Scientist: The target is lysozyme from Alphaproteobacteria: MSESACEDLLVADLPRYEQAVCRLISVPLSDPCFDALVSFTFNLGEGALQASTLRRLINAGRLDDCGSQFDRWVFAGARKLPGLVARRAAERAMWEMGLP

The starting antibody Fv, numbered sequentially along each chain, is: VH: EVQLVESGGGLVQPGGSLRLSCAASGFTFSDDAMTWVRQAPGKGLEWVSVIDKDGSTNYADSVKGRFTISRHNSKNTLFLQMNSLRAEDTAVYYCARFFVMYSMDVWGQGTTVTVSS VL: DIQMTQSPSSLSASVGDRVTITCRASQSVDYIVNWYQQKPGKAPKLLIFAADELFTGAPSRFSGSGSGTDFTLTISSLQPEDFATYYCQQTYELPPLTFGQGTKLEIK

Backbone model:
């Protein structure tokens, strides 16, 4: 969701995970960057985004440094899952597509 | 507030049985895998059992065949049925919620089980 | 089974000291190591997950590092409330999930 889209919508009108991203991220994001984080948060939960180095880098304005942070989140319990590897890679690609 | 509260601990003789309960509140219980961890007096932490969202379970070898983990999602309650108890099962038993990668972000206060003749 | 061996088993340090606790896995666990703090009579609290991710609400003086078999928890400037026992945990392989034996930190 772009900077404009987040500001144009009341947070309470967004689906749960879009609302969480808007609450946790303090910098403007392009639509692809926002969508990447919503996908991440839907899959891993709001608490994962909240605690992540990914969030800290984003809120520090270090958007170019975030790509590799997606790649770490590929375990379901004790198992590294090919589906999660692929999902994180797609989210990373979407994030990088949204960079200025 | 996210909270876990254990109950059901007590004094029991070797060979006896005990059922522990863990009441969950403040989160959607059915979304998360849950676990039991125990700590013998003066000792470290020992993982006991896990139950995943789909009901699949795993156990430490020391309790397999004697302990049964279960969950009742509509009542937000986790259970540990402990049969054939031994002195070495004496411990504080904690329930915990899994966060990502099986880290344990919410713990109960613990309930004490003492197995003594 | 993967064993996690902590060093030291106990240590004494002064307020303001930099403290380092290590944890060694008997085989590679990638970065899938968590750290917990436990005060006497209390349940453990999650400090660090995935080797180096600081859990929400944990003080910023705590940091974690490592991958493979060797992991470190560092307290940059020890505070009186950091008197506790610290446990590492691997969650790379299940069953079992394995904790280290603990490191008791005492304030001089």
């Amino acid at each position: 969701m772009s900077e404009s889209a987040c500001e144009d919508l009341l947070v309470a009108d967004l689906p749960r995970y879009e609302q969480a991203v808007c609450r946790l991220i303090s910098v403007p994001l392009s639509d692809p960057c926002f969508d990447a984080l919503v996908s991440f948060t839907f899959n891993l939960g709001e608490g994962a985004l909240q605690a992540s180095t990914l969030r800290r880098l984003i809120n520090a304005g270090r958007l170019d440094d975030c790509g590799s942070q997606f790649d770490r989140w590929v375990f379901a319990g004790a198992r590294k899952l090919p589906g999660l590897v692929a999902r994180r890679a797609a989210e990373r690609a979407m994030w990088e597509m949204g960079l200025p | 507030e996210v909270q876990l509260v254990e109950s059901g601990g007590g004094l029991v003789q070797p060979g006896g049985s005990l059922r522990l309960s863990c009441a969950a509140s403040g989160f959607t219980f059915s979304d998360d895998a849950m676990t039991w961890v125990r700590q013998a007096p003066g000792k470290g932490l020992e993982w006991v059992s896990v139950i995943d969202k789909d009901g699949s379970t795993n156990y430490a070898d020391s309790v397999k065949g004697r302990f049964t983990i279960s969950r009742h999602n509509s009542k937000n309650t986790l259970f540990l049925q402990m049969n054939s108890l031994r002195a070495e099962d004496t411990a504080v038993y904690y329930c915990a919620r899994f966060f990502v990668m099986y880290s344990m972000d919410v713990w109960g206060q613990g309930t004490t089980v003492t197995v003594s003749s | 089974d993967i064993q996690m061996t902590q060093s030291p088993s106990s240590l004494s340090a002064s307020v303001g000291d930099r403290v380092t606790i290590t944890c060694r896995a008997s085989q590679s666990v990638d970065y899938i190591v968590n750290w917990y703090q436990q005060k006497p009579g209390k349940a453990p609290k999650l400090l660090i997950f995935a080797a180096d991710e600081l859990f929400t609400g944990a003080p910023s003086r705590f940091s974690g590092s490592g991958s493979g078999t060797d992991f470190t928890l560092t307290i940059s400037s020890l505070q009186p409330e950091d008197f506790a026992t610290y446990y590492c945990q691997q969650t790379y392989e299940l069953p079992p999930l394995t904790f280290g034996q603990g490191t008791k930190l005492e304030i001089k």

Colleague: All structures and binding effects here are computed, not measured, and may be mistaken.

Scientist: What does H:valine 100 to isoleucine do in the heavy chain's CDR-H3?

Colleague: It ranks far worse than the start, our initial reference. H:Val100 rests against the target's Trp73, but isoleucine yields no reliable binding pose. There may be little room for an extra carbon.

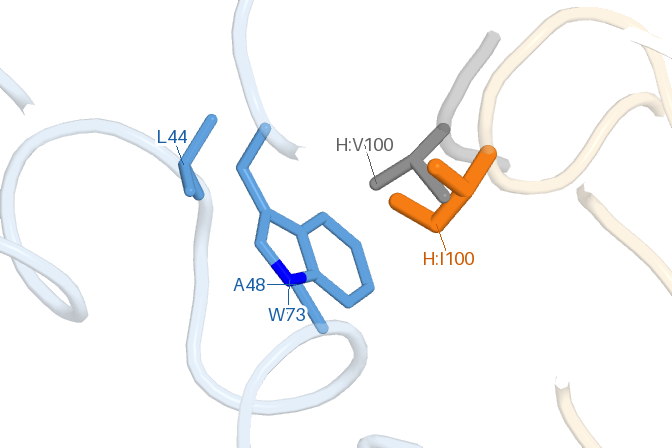
H:Val100 to isoleucine near target Leu44, Ala48 and Trp73, with the old side chain gray, the new orange and the target blue. Dashes in these pictures mark polar contacts in a single prediction; the discussion ignores those that don't recur across predictions.

Scientist: And H:valine 100 to alanine, with H:aspartate 32 to tyrosine and H:serine 56 to glycine?

Colleague: That design is predicted to bind much worse, with no dependable pose. Of the original residues, only H:Val100 steadily touches the target. Alanine might underfill its place, though three simultaneous changes obscure the cause.

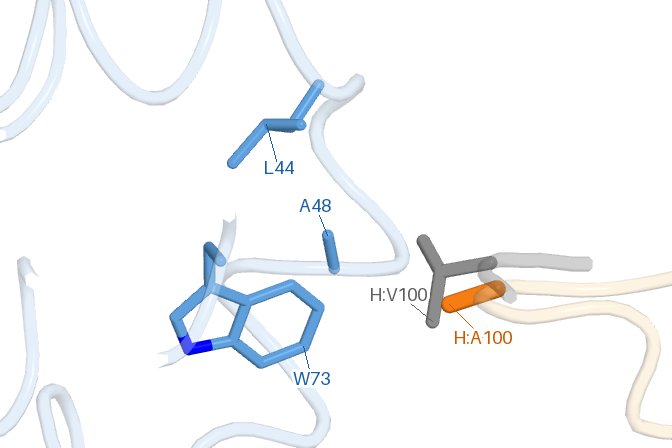
H:Val100 to alanine near target Leu44, Ala48 and Trp73.

Scientist: In the light chain, what about L:phenylalanine 49 to tyrosine?

Colleague: It is predicted to be very damaging. This framework residue lies against the target's Ala51 and Trp73, and with tyrosine the placement becomes uncertain. That nonpolar patch probably accommodates a hydroxyl poorly.

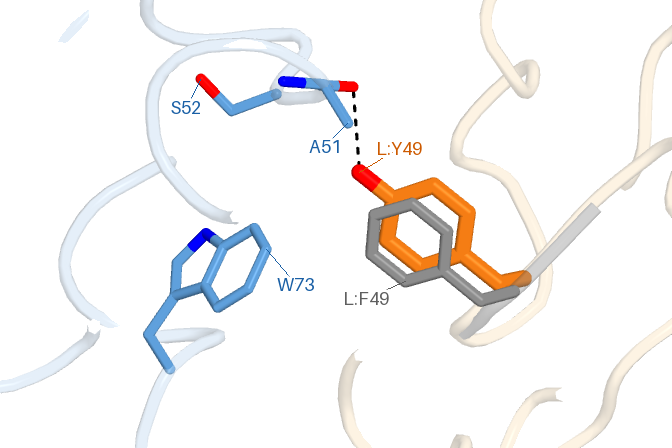
L:Phe49 to tyrosine near target Ala51, Ser52 and Trp73.

Scientist: Suppose we combine H:phenylalanine 99 to methionine, H:methionine 101 to valine and L:aspartate 52 to glutamate?

Colleague: Predicted binding weakens greatly, and no convincing pose emerges. In the reference, H:Phe99 covers the target's Gly47 and Ala48, H:Met101 meets Trp73, and L:Asp52 forms a salt bridge with Arg72. Any of these changes could be responsible.

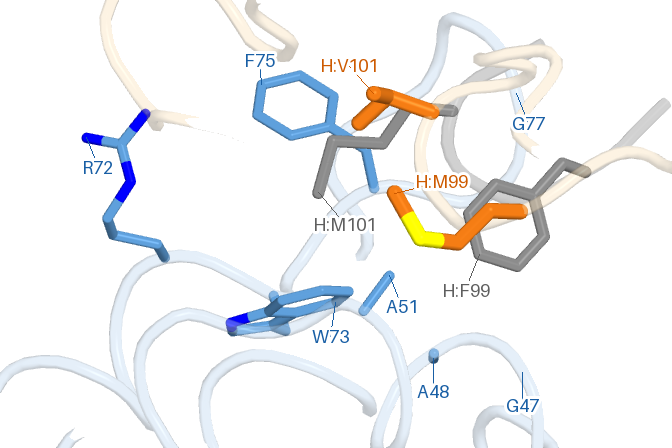
H:Phe99 to methionine and H:Met101 to valine near target Gly47, Ala48, Trp73 and Phe75.

Scientist: How about H:phenylalanine 98 to leucine, H:methionine 101 to phenylalanine and L:isoleucine 32 to valine?

Colleague: This ranks far better and becomes the reference. H:Phe101 keeps methionine's contact with the target's Trp73 and adds Phe75. L:Val32 touches Phe75 as isoleucine does, while neither residue at H:98 makes steady contact. Extra aromatic packing is a plausible explanation, but no design isolates it.

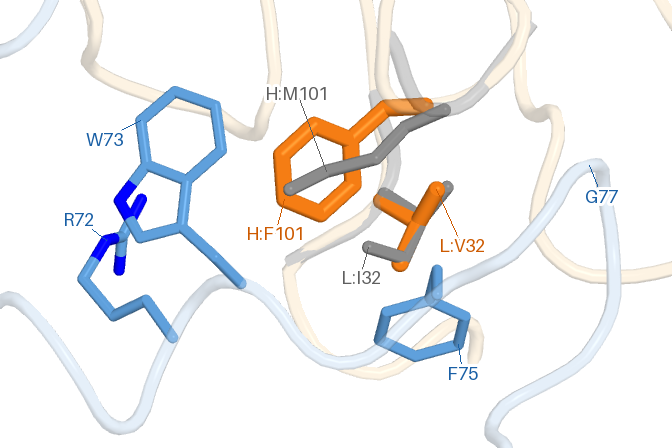
H:Met101 to phenylalanine and L:Ile32 to valine near target Trp73 and Phe75.

Scientist: What happens with H:phenylalanine 101 to arginine?

Colleague: The design ranks much worse and has no reliable pose. A flexible, charged side chain is presumably a poor substitute for a ring against the target's Trp73 and Phe75.

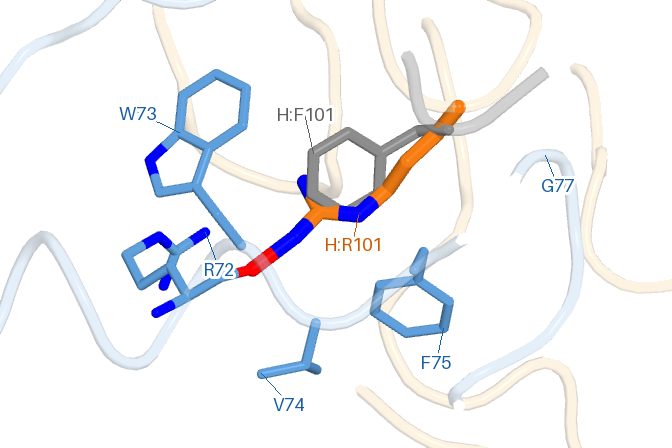
H:Phe101 to arginine near target Arg72, Trp73 and Phe75.

Scientist: And L:glutamate 93 to lysine, in CDR-L3?

Colleague: It is predicted to be advantageous, so the reference now includes it. Glutamate only grazes the target's Ala78, and lysine has no lasting contact, which leaves the gain unexplained.

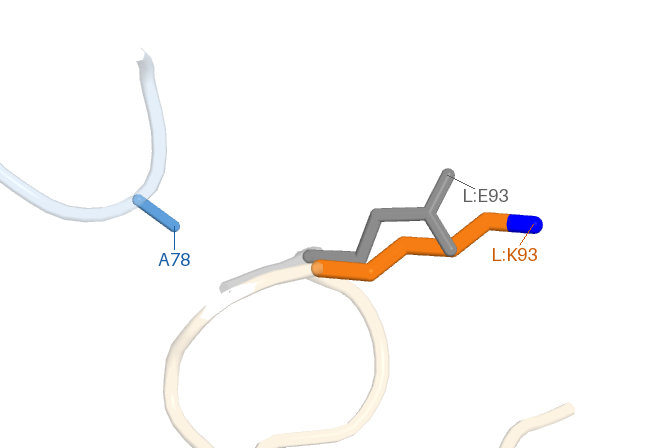
L:Glu93 to lysine near target Ala78.

Scientist: What of H:phenylalanine 101 to leucine, L:tyrosine 92 to lysine and L:leucine 94 to isoleucine?

Colleague: Together they are predicted to weaken binding severely, leaving the pose uncertain. Two rings that contact the target's Phe75 disappear at once, which may matter more than replacing L:Leu94, a residue that just brushes Ala78.

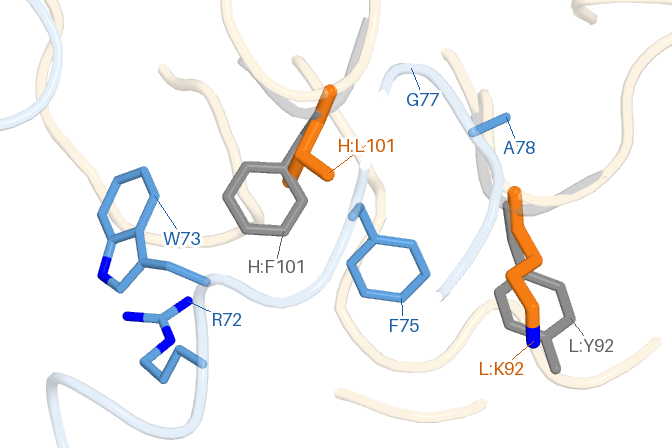
H:Phe101 to leucine and L:Tyr92 to lysine near target Trp73, Phe75 and Ala78.

Scientist: How does L:alanine 50 to glycine fare in CDR-L2?

Colleague: It ranks far worse, without a trustworthy pose. The backbone of L:Ala50 hydrogen-bonds to the target's Arg72. Glycine could make that bond too, but its flexibility may unsettle the loop.

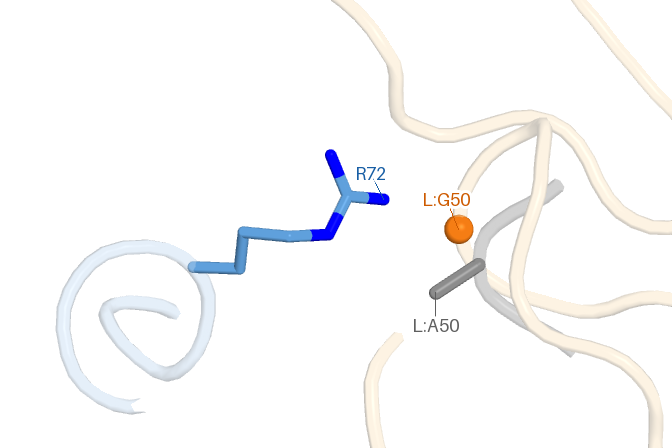
L:Ala50 to glycine near target Arg72.

Scientist: And L:aspartate 30 to serine, in CDR-L1?

Colleague: The design is predicted to bind worse. Aspartate's faint contact with the target's Phe75 disappears, though that seems too little to explain the result.

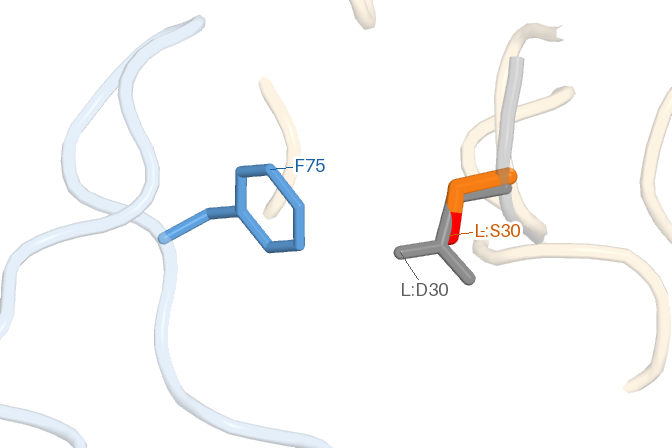
L:Asp30 to serine near target Phe75.

Scientist: What about H:phenylalanine 99 to serine, L:alanine 50 to aspartate and L:glutamate 53 to phenylalanine?

Colleague: The combination is predicted to be highly damaging, and its placement is unresolved. L:Glu53 hydrogen-bonds to the target's Thr53, including its backbone, and forms a salt bridge with Arg72. Phenylalanine can do neither. The design also loses the ring over Gly47 and Ala48 and alters another Arg72 partner, so the causes cannot be separated.

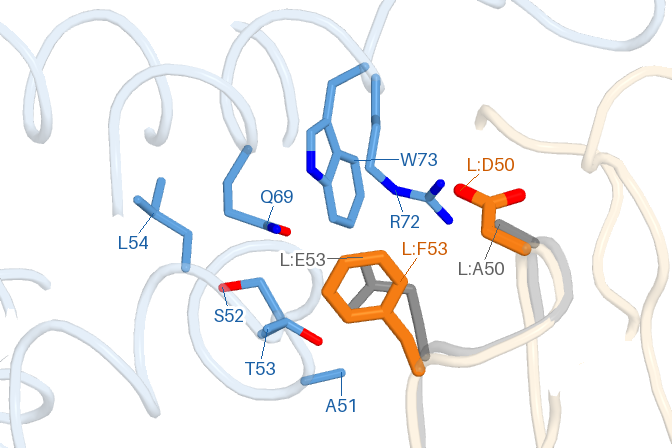
L:Glu53 to phenylalanine and L:Ala50 to aspartate, overlaid on the earlier design's pose near target Thr53 and Arg72.

Scientist: What does L:threonine 91 to tyrosine do?

Colleague: It ranks much worse. Threonine skims the target's Gly77 and Ala78, whereas tyrosine presses against Ala78. Elsewhere, L:Thr56 loses the target's Gln50, suggesting that the larger ring shifts the antibody.

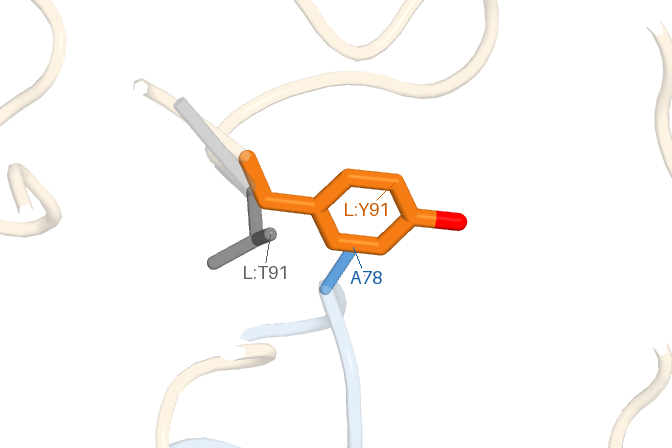
L:Thr91 to tyrosine near target Ala78.

Scientist: And H:tyrosine 102 to methionine, L:tyrosine 31 to glutamate and L:phenylalanine 49 to leucine?

Colleague: Predicted binding is far worse, with no credible pose. Three rings go together: H:Tyr102 against the target's Gly77, L:Phe49 against Ala51 and Trp73, and L:Tyr31 against Arg72 and Phe75. L:Tyr31 also hydrogen-bonds to the Arg72 backbone. Lost packing is a likely cause, though each ring's share is unknown.

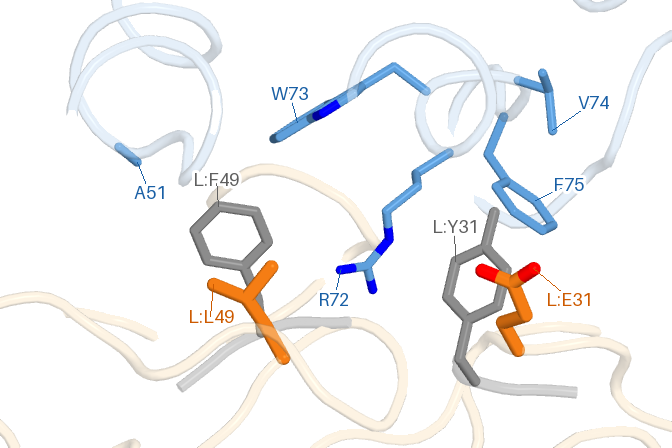
L:Tyr31 to glutamate and L:Phe49 to leucine near target Ala51, Arg72, Trp73 and Phe75.

Scientist: How does H:phenylalanine 99 to leucine compare?

Colleague: It ranks far below the reference. Leucine keeps the target's Gly47 but loses Ala48, which H:Val100 picks up. H:Asp31 gains a salt bridge with the target's Arg16, while L:Thr56 loses Gln50. A flat ring probably fits these small helix residues better than a branched side chain.

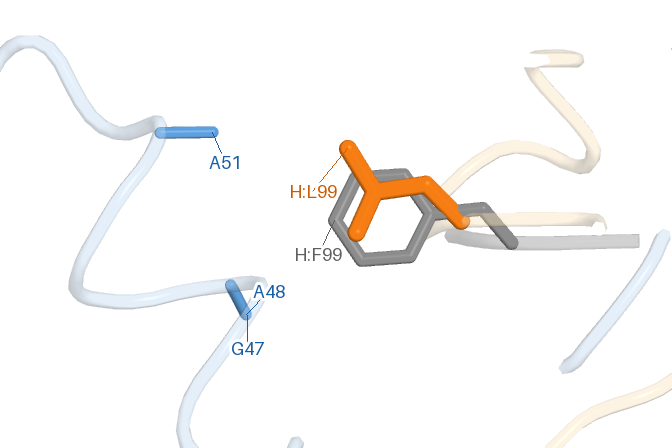
H:Phe99 to leucine near target Gly47, Ala48 and Ala51.

Scientist: What about L:aspartate 52 to tryptophan, L:leucine 54 to tryptophan and L:threonine 56 to tyrosine?

Colleague: These are predicted to weaken binding. L:Trp52 replaces the salt bridge to the target's Arg72 with packing, and L:Glu53 also gains packing there. L:Tyr56 retains Gln50. L:Trp54 only brushes Ala51 and Arg56, without leucine's backbone hydrogen bond to Arg56. The added bulk may fit poorly, but no single change can be blamed.

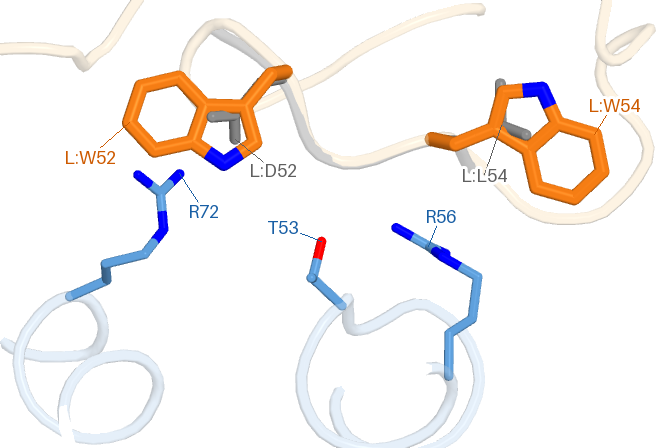
L:Asp52 and L:Leu54 to tryptophan near target Thr53, Arg56 and Arg72.

Scientist: And H:phenylalanine 99 to tyrosine?

Colleague: It is predicted to be strongly damaging. Tyrosine hydrogen-bonds to the backbone of the target's Gly47 and lies against Gly47 and Ala51, leaving Ala48. L:Glu53 gains packing on Thr53, but L:Thr56 again loses Gln50. Satisfying the hydroxyl may pull the ring out of position.

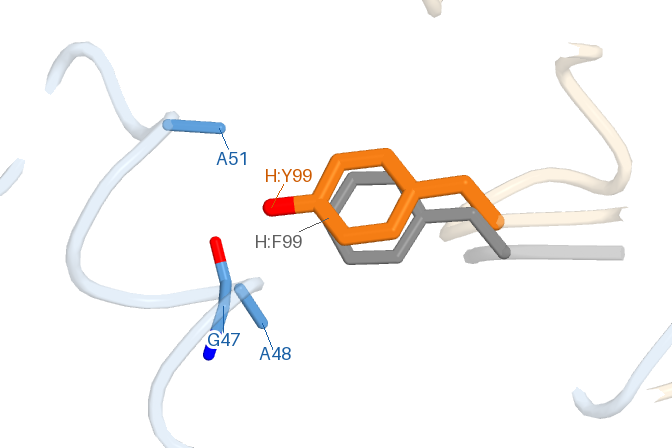
H:Phe99 to tyrosine near target Gly47, Ala48 and Ala51.

Scientist: What does L:aspartate 52 to glutamine do?

Colleague: It ranks better and becomes the reference. Glutamine rests against the target's Arg72 instead of forming a salt bridge, and L:Glu53 gains contact with Trp73. Since L:Glu53 still pairs with Arg72, a second negative charge may be unnecessary.

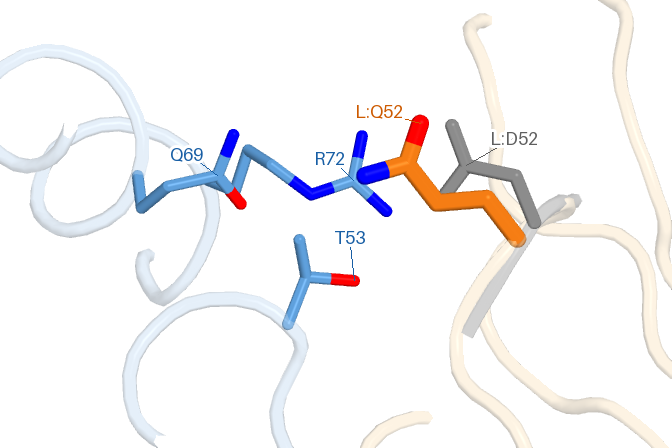
L:Asp52 to glutamine near target Thr53, Gln69 and Arg72.

Scientist: Which design is best overall?

Colleague: The one carrying H:Leu98, H:Phe101, L:Val32, L:Gln52 and L:Lys93. It ranks far better than the start, with a confidently predicted interface: VH: EVQLVESGGGLVQPGGSLRLSCAASGFTFSDDAMTWVRQAPGKGLEWVSVIDKDGSTNYADSVKGRFTISRHNSKNTLFLQMNSLRAEDTAVYYCARLFVFYSMDVWGQGTTVTVSS VL: DIQMTQSPSSLSASVGDRVTITCRASQSVDYVVNWYQQKPGKAPKLLIFAAQELFTGAPSRFSGSGSGTDFTLTISSLQPEDFATYYCQQTYKLPPLTFGQGTKLEIK

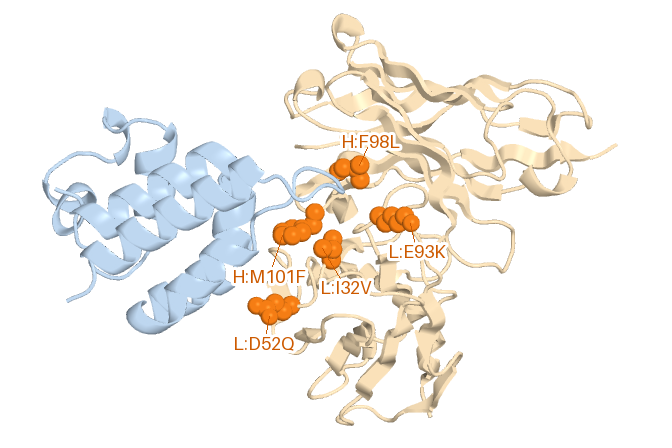
The final complex, with the target pale blue, the binder pale orange and side chains differing from the start as orange spheres.

Scientist: So what does this target want from a binder?

Colleague: The predictions favor closely fitted, largely aromatic packing around its Trp73 and Phe75. H:Phe101 spans both, H:Val100 and L:Phe49 meet Trp73, and L:Tyr31, L:Val32 and L:Tyr92 surround Phe75. H:Phe99 covers the target's Gly47 and Ala48, and H:Tyr102 covers Gly77 and Ala78. For the target's Arg72, they favor backbone bonding from L:Ala50, neutral glutamine at L:52 and a salt bridge from L:Glu53, which also bonds to Thr53. Lysine at L:93 and aspartate at L:30 are preferred for unclear reasons.

They disfavor hydroxyls on H:Phe99 or L:Phe49, leucine at H:99, isoleucine at H:100, arginine at H:101, glycine at L:50 and a bulky ring at L:91. Fit appears to matter more than an added hydrogen bond or salt bridge.